The surface this binder covers is a largely helical patch on a flavin reductase from Micromonospora. Leucine, valine and alanine side chains make much of it nonpolar, while charged residues and a loop bearing a tyrosine add polar features.

The target sequence: MTAYRRGRDHVAARPSWRCRACGAPWPCQPAKLHLLDLYADDRLGLVVDLGVTMAAALPDLPYDENLLDRFVRWARPPRRRIDG

The starting design, a minibinder of 76 residues: HLTRRQRLEIKEARHKKGIRLNISNYKELMGMLRELNGNKPFSPKYRRKAKLIERLFVASRAEKKRMLAETEAALA

Predicted complex (target, then binder):
């Protein structure tokens, strides 16, 4: 997430939190893929930064929206379970 | 037409649901962060960001809006 953009990247517009490039609710699928690649060696950093982003979105979004699902849960690493 | 009382009741129920969701989301988020960090103390960088998350979740709506510049700086 940067202060400057030259073209149309998949970043959130405020206060709508829709993607400036495609209009979908942010994070859109391309934004998610970009973030996973950007943080490929730092999943903790990704989840921390998404948590800050989710908290920053609180004033702009409805209280009854499940923001953890939208902003963070998609980035959770897969769990390993032996018994399924 | 909804009455004034009915409109207030719906608004209050949505507000209470949002508070419950935010508390649950904060707890789950912090659990994920602690697990990813191996249940060790956070580095200073991540500790500052974790504290910002906590502050944002406990702040009033007006305070959250005032913290937007600090939030953007933390993510830059």

The binder lays two helices on this patch. Helix 1 meets target residues including L44, V47, L68 and V72, and helix 2 follows the target's V48, V52, A55 and L58. Every structure and binding effect here comes from computation, and none is measured. Residues belong to the binder unless identified as the target's.

What is the predicted effect of L33N/L68F on binding?

Result: Negative, and by a large margin. In helix 1, L33 rests against target L44, V47 and V48, whereas asparagine keeps only the first, and its amide probably suits that oily patch poorly. In helix 2, position 68 trades target R14 for target A56, and the whole binder shifts. Neither substitution can be blamed alone, and we keep the starting design.

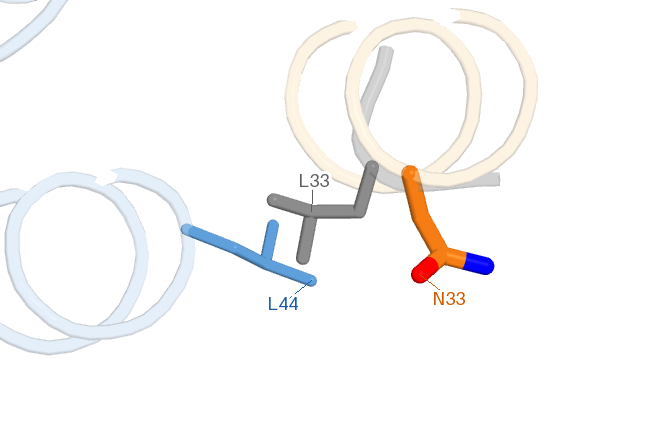
L33N near target L44, with the old binder laid onto the new pose, the old side chain gray, the new one orange and the target's residues blue. Each close-up shows one of several predicted models, with close polar atoms joined by dashes; the description keeps to bonds found in a majority of the models.

Which better describes the S60H mutant in the prediction: a stronger binder than the starting design, or a weaker one?

Result: A far stronger binder. The short serine in helix 2 has no steady partner, but histidine reaches target L58, plausibly covering nonpolar surface that was left open. Nearby, K64 moves from target L58 to target Y63, and R61 lets go of target P59. We carry S60H forward.

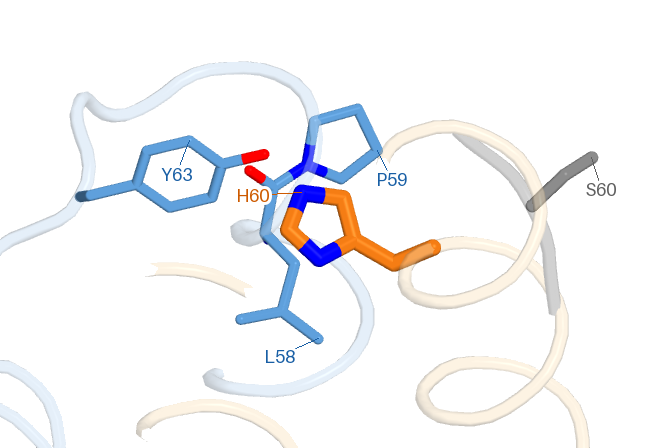
S60H with target L58, P59 and Y63.

True or false: L29Q/L52F weakens predicted binding relative to the best design so far?

Result: True, and greatly. L29 in helix 1 lies against target G51 and V72. Glutamine instead touches target M54 and V72 and hydrogen-bonds to the backbone of target V47, which may not repay the cost of taking an amide out of water. In helix 2, F52 makes fuller contact with target V52. This pair alone cannot separate the two effects, and we drop it.

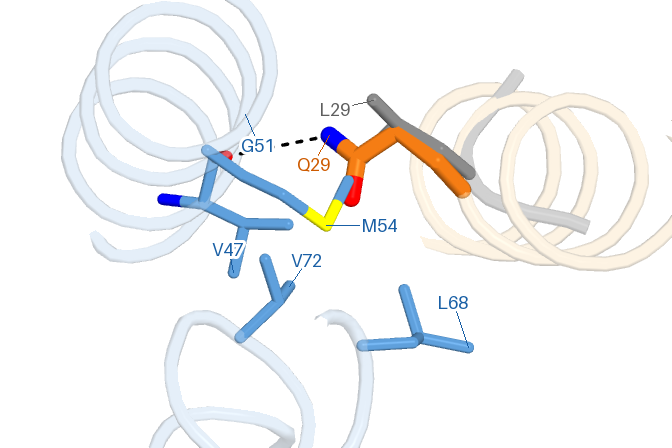
L29Q among target V47, G51, M54, L68 and V72.

True or false: with I53V, the binder is no longer expected to bind as well as the best design so far?

Result: False; it should bind about as well. I53 in helix 2 covers target G51 and V52. Valine, one carbon smaller, keeps only the latter, so the glycine contact appears dispensable. I53 stays.

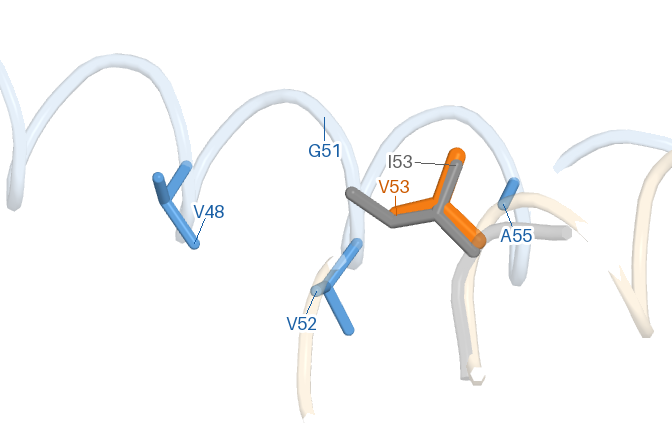
I53V facing target V48, G51, V52 and A55.

Would H15N/K49R leave the modelled binding any different?

Result: No, essentially no different. In helix 1, H15 only grazes target Y63, while N15 forms a backbone hydrogen bond with it. In helix 2, arginine preserves lysine's positive charge, its salt bridge to target D49 and its contact with target V48, and adds target V52. The additions bring no net gain, so neither substitution is kept.

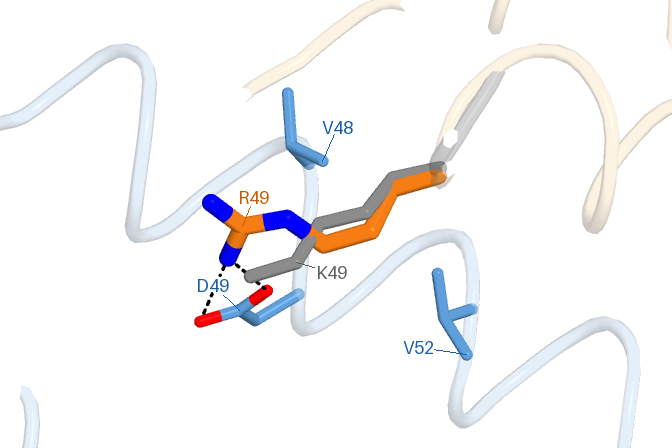
K49R beside target V48, D49 and V52.

What does G18L do to predicted binding?

Result: Neutral. Glycine in helix 1 hardly reaches target Y63, and leucine settles against target P62 and Y63. However, K64 loses its own contact with that tyrosine, so one contact may simply replace another. G18 remains.

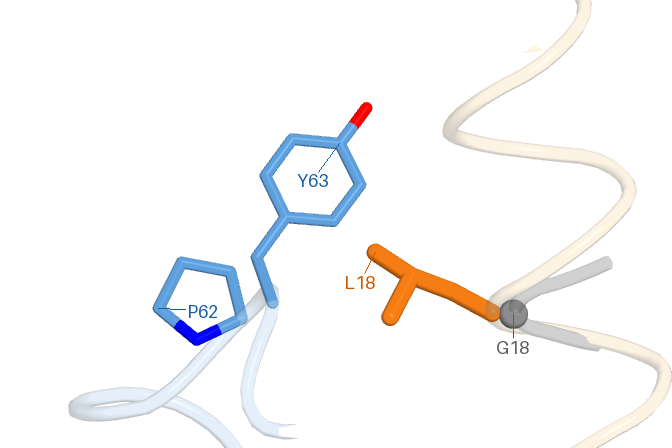
G18L next to target P62 and Y63.

Is the L36W/H60W mutant predicted to be a stronger binder than the best design so far, or a weaker one?

Result: Neither; it is about equivalent. In helix 1, W36 gives up target L44, keeps target V47 and P77, and gains target V72 and R76. W60 still lies on target L58, adding a hydrogen bond to its backbone and a contact with target P62. Both sites seem to have room for a large ring, but the pair offers no advantage and is set aside.

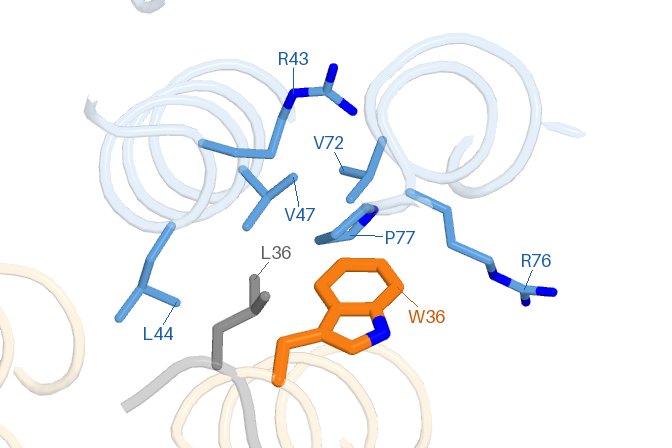
L36W among target R43, L44, V47, V72, R76 and P77.

True or false: M32V/L36I makes for a weaker binder in the prediction?

Result: False; binding barely shifts. The long M32 in helix 1 spans target L68, V72 and R76, and valine reaches only the last. Isoleucine keeps leucine's contacts with target L44, V47 and P77. L29 now touches target L68, perhaps making up for the shorter valine. We keep M32 and L36.

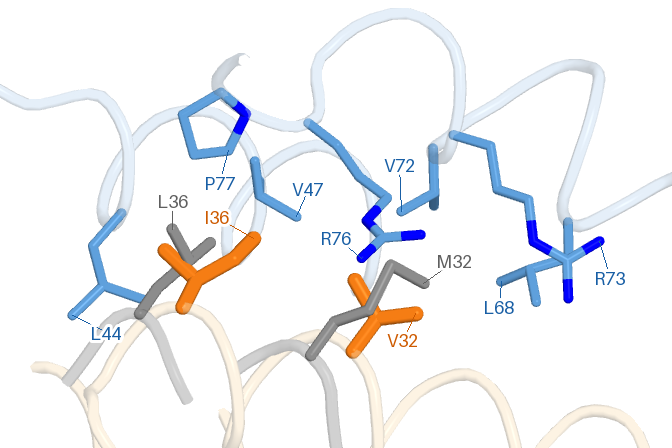
M32V and L36I with target L44, V47, L68, V72, R76 and P77.

True or false: with L52F alone, predicted binding falls short of the best design so far?

Result: False; it holds about level. Phenylalanine rests on target V52, which leucine only brushes, to no clear benefit, so L52 stays. Since this substitution is harmless alone, the large loss with L29Q/L52F most likely comes from the glutamine at position 29.

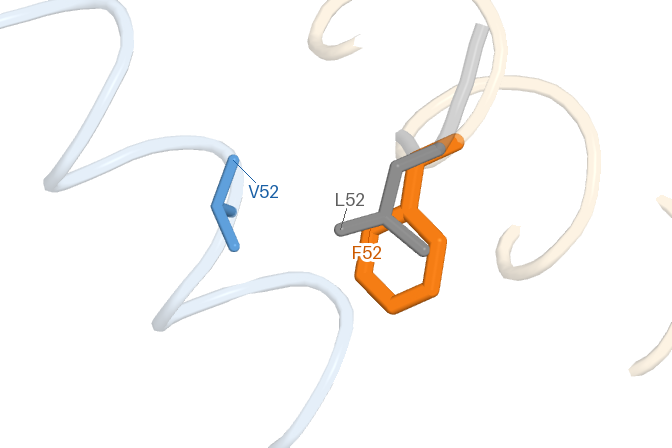
L52F against target V52.

Would H15L/F57M be expected to bind any differently from the best design so far?

Result: Yes, more strongly. Leucine sits against target Y63, which histidine only skims, and a nonpolar side chain is a reasonable partner for that ring. In helix 2, flexible methionine keeps target M54 and L58 but loses target A55. Helix 1 also engages more of the loop: R14 touches target D64, K17 hydrogen-bonds to that aspartate's backbone, and L21 meets target N66. We cannot divide the credit, and both substitutions go forward.

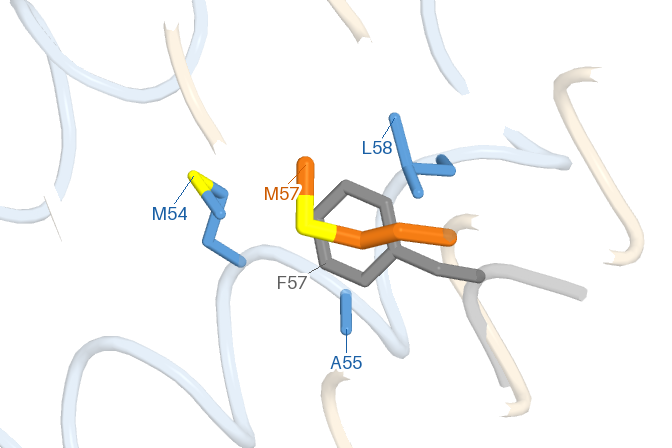
F57M with target M54, A55 and L58.

What, is the computed effect of N25D/E28D on this new best design?

Result: Neutral. Both helix 1 positions still touch target L68. D25 loses asparagine's hydrogen bond to target N66, and the shorter D28 retains the salt bridge to target R73 but not the one to target R76. Those polar links may be worth little because water competes for them. The pair is not adopted.

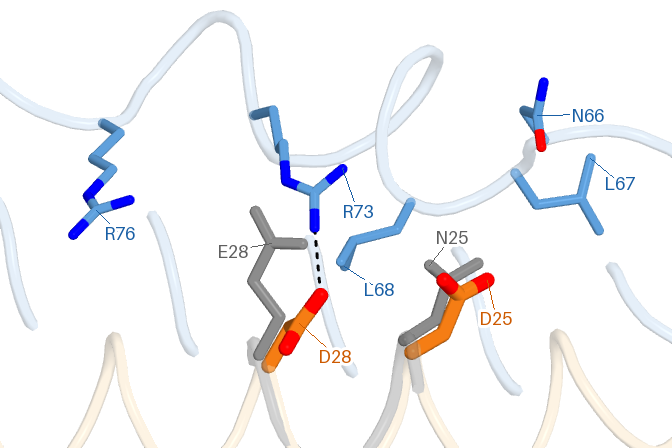
N25D and E28D near target N66, L67, L68, R73 and R76.

Which describes the L36T mutant: stronger predicted binding than the best design so far, or weaker?

Result: Neither; the two are comparable. The smaller, more polar threonine loses target V47 but still meets target R43, L44 and P77. Together with the tryptophan and isoleucine mutants, this suggests a forgiving position. L36 stays.

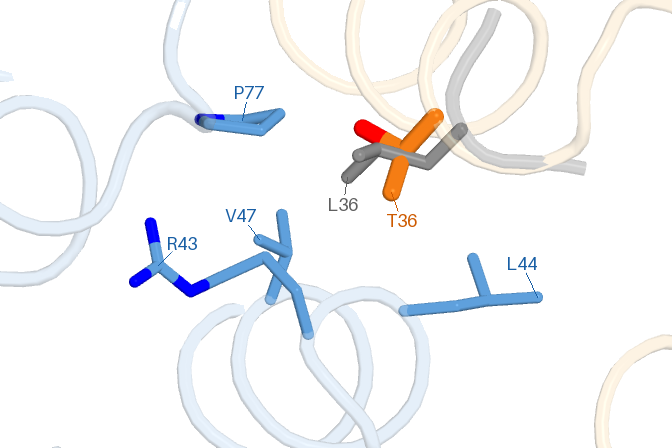
L36T with target R43, L44, V47 and P77.

True or false: L33I/Y46H weakens the modelled binding?

Result: False; it hardly moves. Of leucine's partners, target L44, V47 and V48, isoleucine keeps only the last. In helix 2, H46 still touches target L44 and V48 but loses target G45 and tyrosine's hydrogen bond to target D42. I33 sheds contacts much as N33 does, so staying nonpolar may be what matters, though neither is tested alone. We keep L33 and Y46.

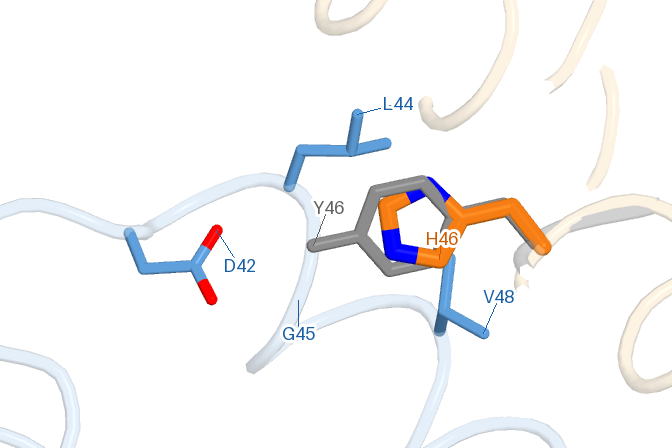
Y46H near target D42, L44, G45 and V48.

True or false: with N25D/K64L, the binder is predicted to bind less well than the best design so far?

Result: False; it does about as well. Aspartate again keeps target L68 and loses the hydrogen bond to target N66. In helix 2, leucine leans on target Y63 as lysine does, suggesting that this contact does not need a charge. Neither substitution is retained.

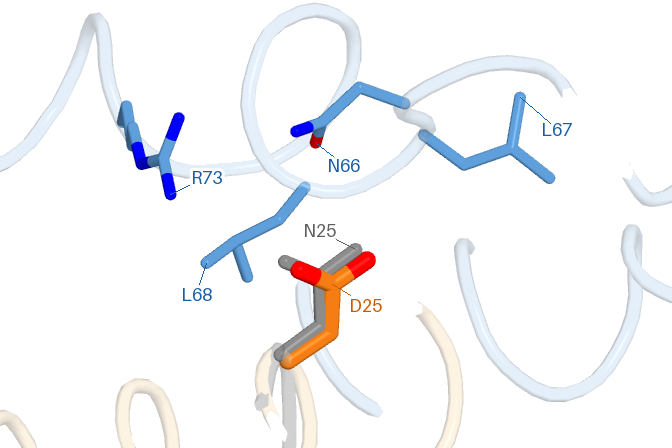
N25D beside target N66, L67, L68 and R73.

Would E28W make any difference to predicted binding?

Result: No, essentially none. Tryptophan keeps the contact with target L68 and lies against target R73 and R76 in place of glutamate's salt bridges. An aromatic ring can pair well with arginine, which may offset both those bridges and the contacts that L29 and M32 lose nearby. E28 remains.

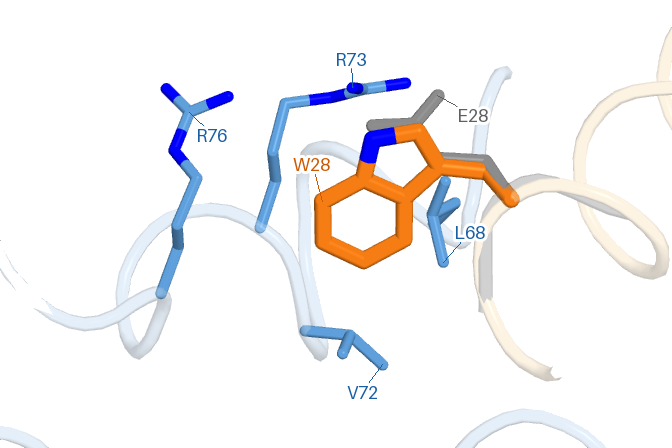
E28W with target L68, V72, R73 and R76.

What is the expected effect of M57F/K64V on binding?

Result: Neutral. The restored phenylalanine regains target A55 alongside target M54 and L58. Valine scarcely reaches target Y63, though M67 now touches it. This hints that H15L matters more than F57M in their shared gain, but K64V clouds the comparison. We keep M57 and K64.

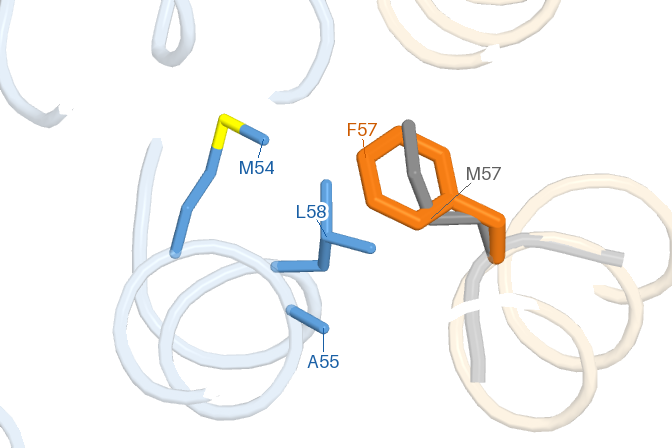
M57F facing target M54, A55 and L58.

Does the prediction make the L56M mutant a stronger binder than the best design so far, or a weaker one?

Result: Neither; it binds about equally. L56 in helix 2 covers target A55, and methionine extends to target V52 as well. K49 and I53 already contact that valine, perhaps leaving little to gain. L56 stays.

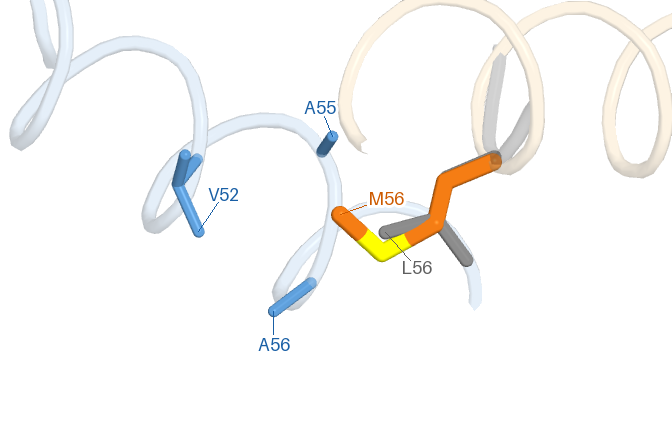
L56M beside target V52, A55 and A56.

True or false: M32W lowers the computed binding strength?

Result: False; it is nearly unchanged. Tryptophan keeps target V72 and R76 and exchanges target L68 for target V47 and A75. The salt bridge to target R76 passes from E28 to E35, while L33 and L36 give up some packing. The bulk seems to rearrange the interface without improving it, so M32 stays.

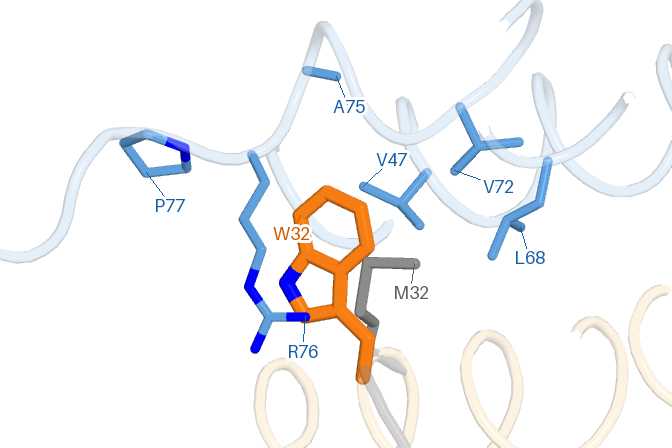
M32W among target V47, L68, V72, A75, R76 and P77.

The best design overall is the starting design with H15L/F57M/S60H, and it is predicted to bind far better than the start.

Its sequence: HLTRRQRLEIKEARLKKGIRLNISNYKELMGMLRELNGNKPFSPKYRRKAKLIERLMVAHRAEKKRMLAETEAALA

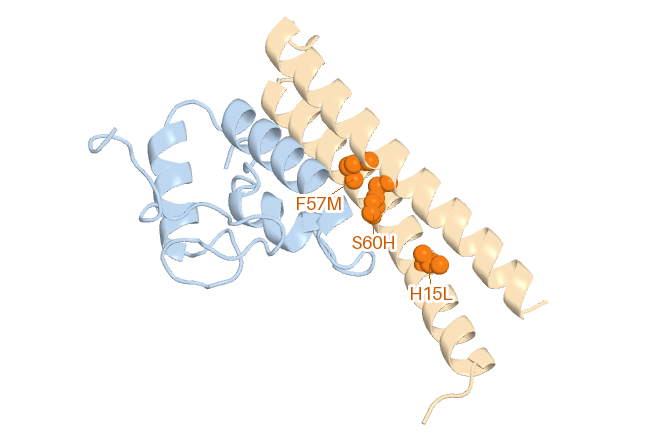
The final complex, with the target pale blue, the binder pale orange and the side chains of H15L/F57M/S60H as orange spheres.

So what does this target want from a binder? The predictions favor a side chain at position 60 large enough to reach target L58. Histidine gives the clearest gain, and tryptophan serves about as well in a paired mutant. They also favor L15 against target Y63 together with M57 against target M54 and L58. In helix 1, they point to nonpolar residues at position 29, near target L68, and position 33, over target L44, V47 and V48.

Around these, nonpolar side chains at 53 and 56 cover target V52 and A55, and either lysine or arginine at 49 pairs with target D49. Positions 28, 32 and 36 accept quite different sizes, and the hydrogen bonds from 25 and 46 appear optional.

What the predictions seem to disfavor is a polar amide at 29 or 33, with firmer evidence at 29, since L33N is never separated from L68F. Nor do they reward bulk for its own sake: larger side chains at 18, 32 and 52 touch more of the target, yet leave predicted binding about where it is.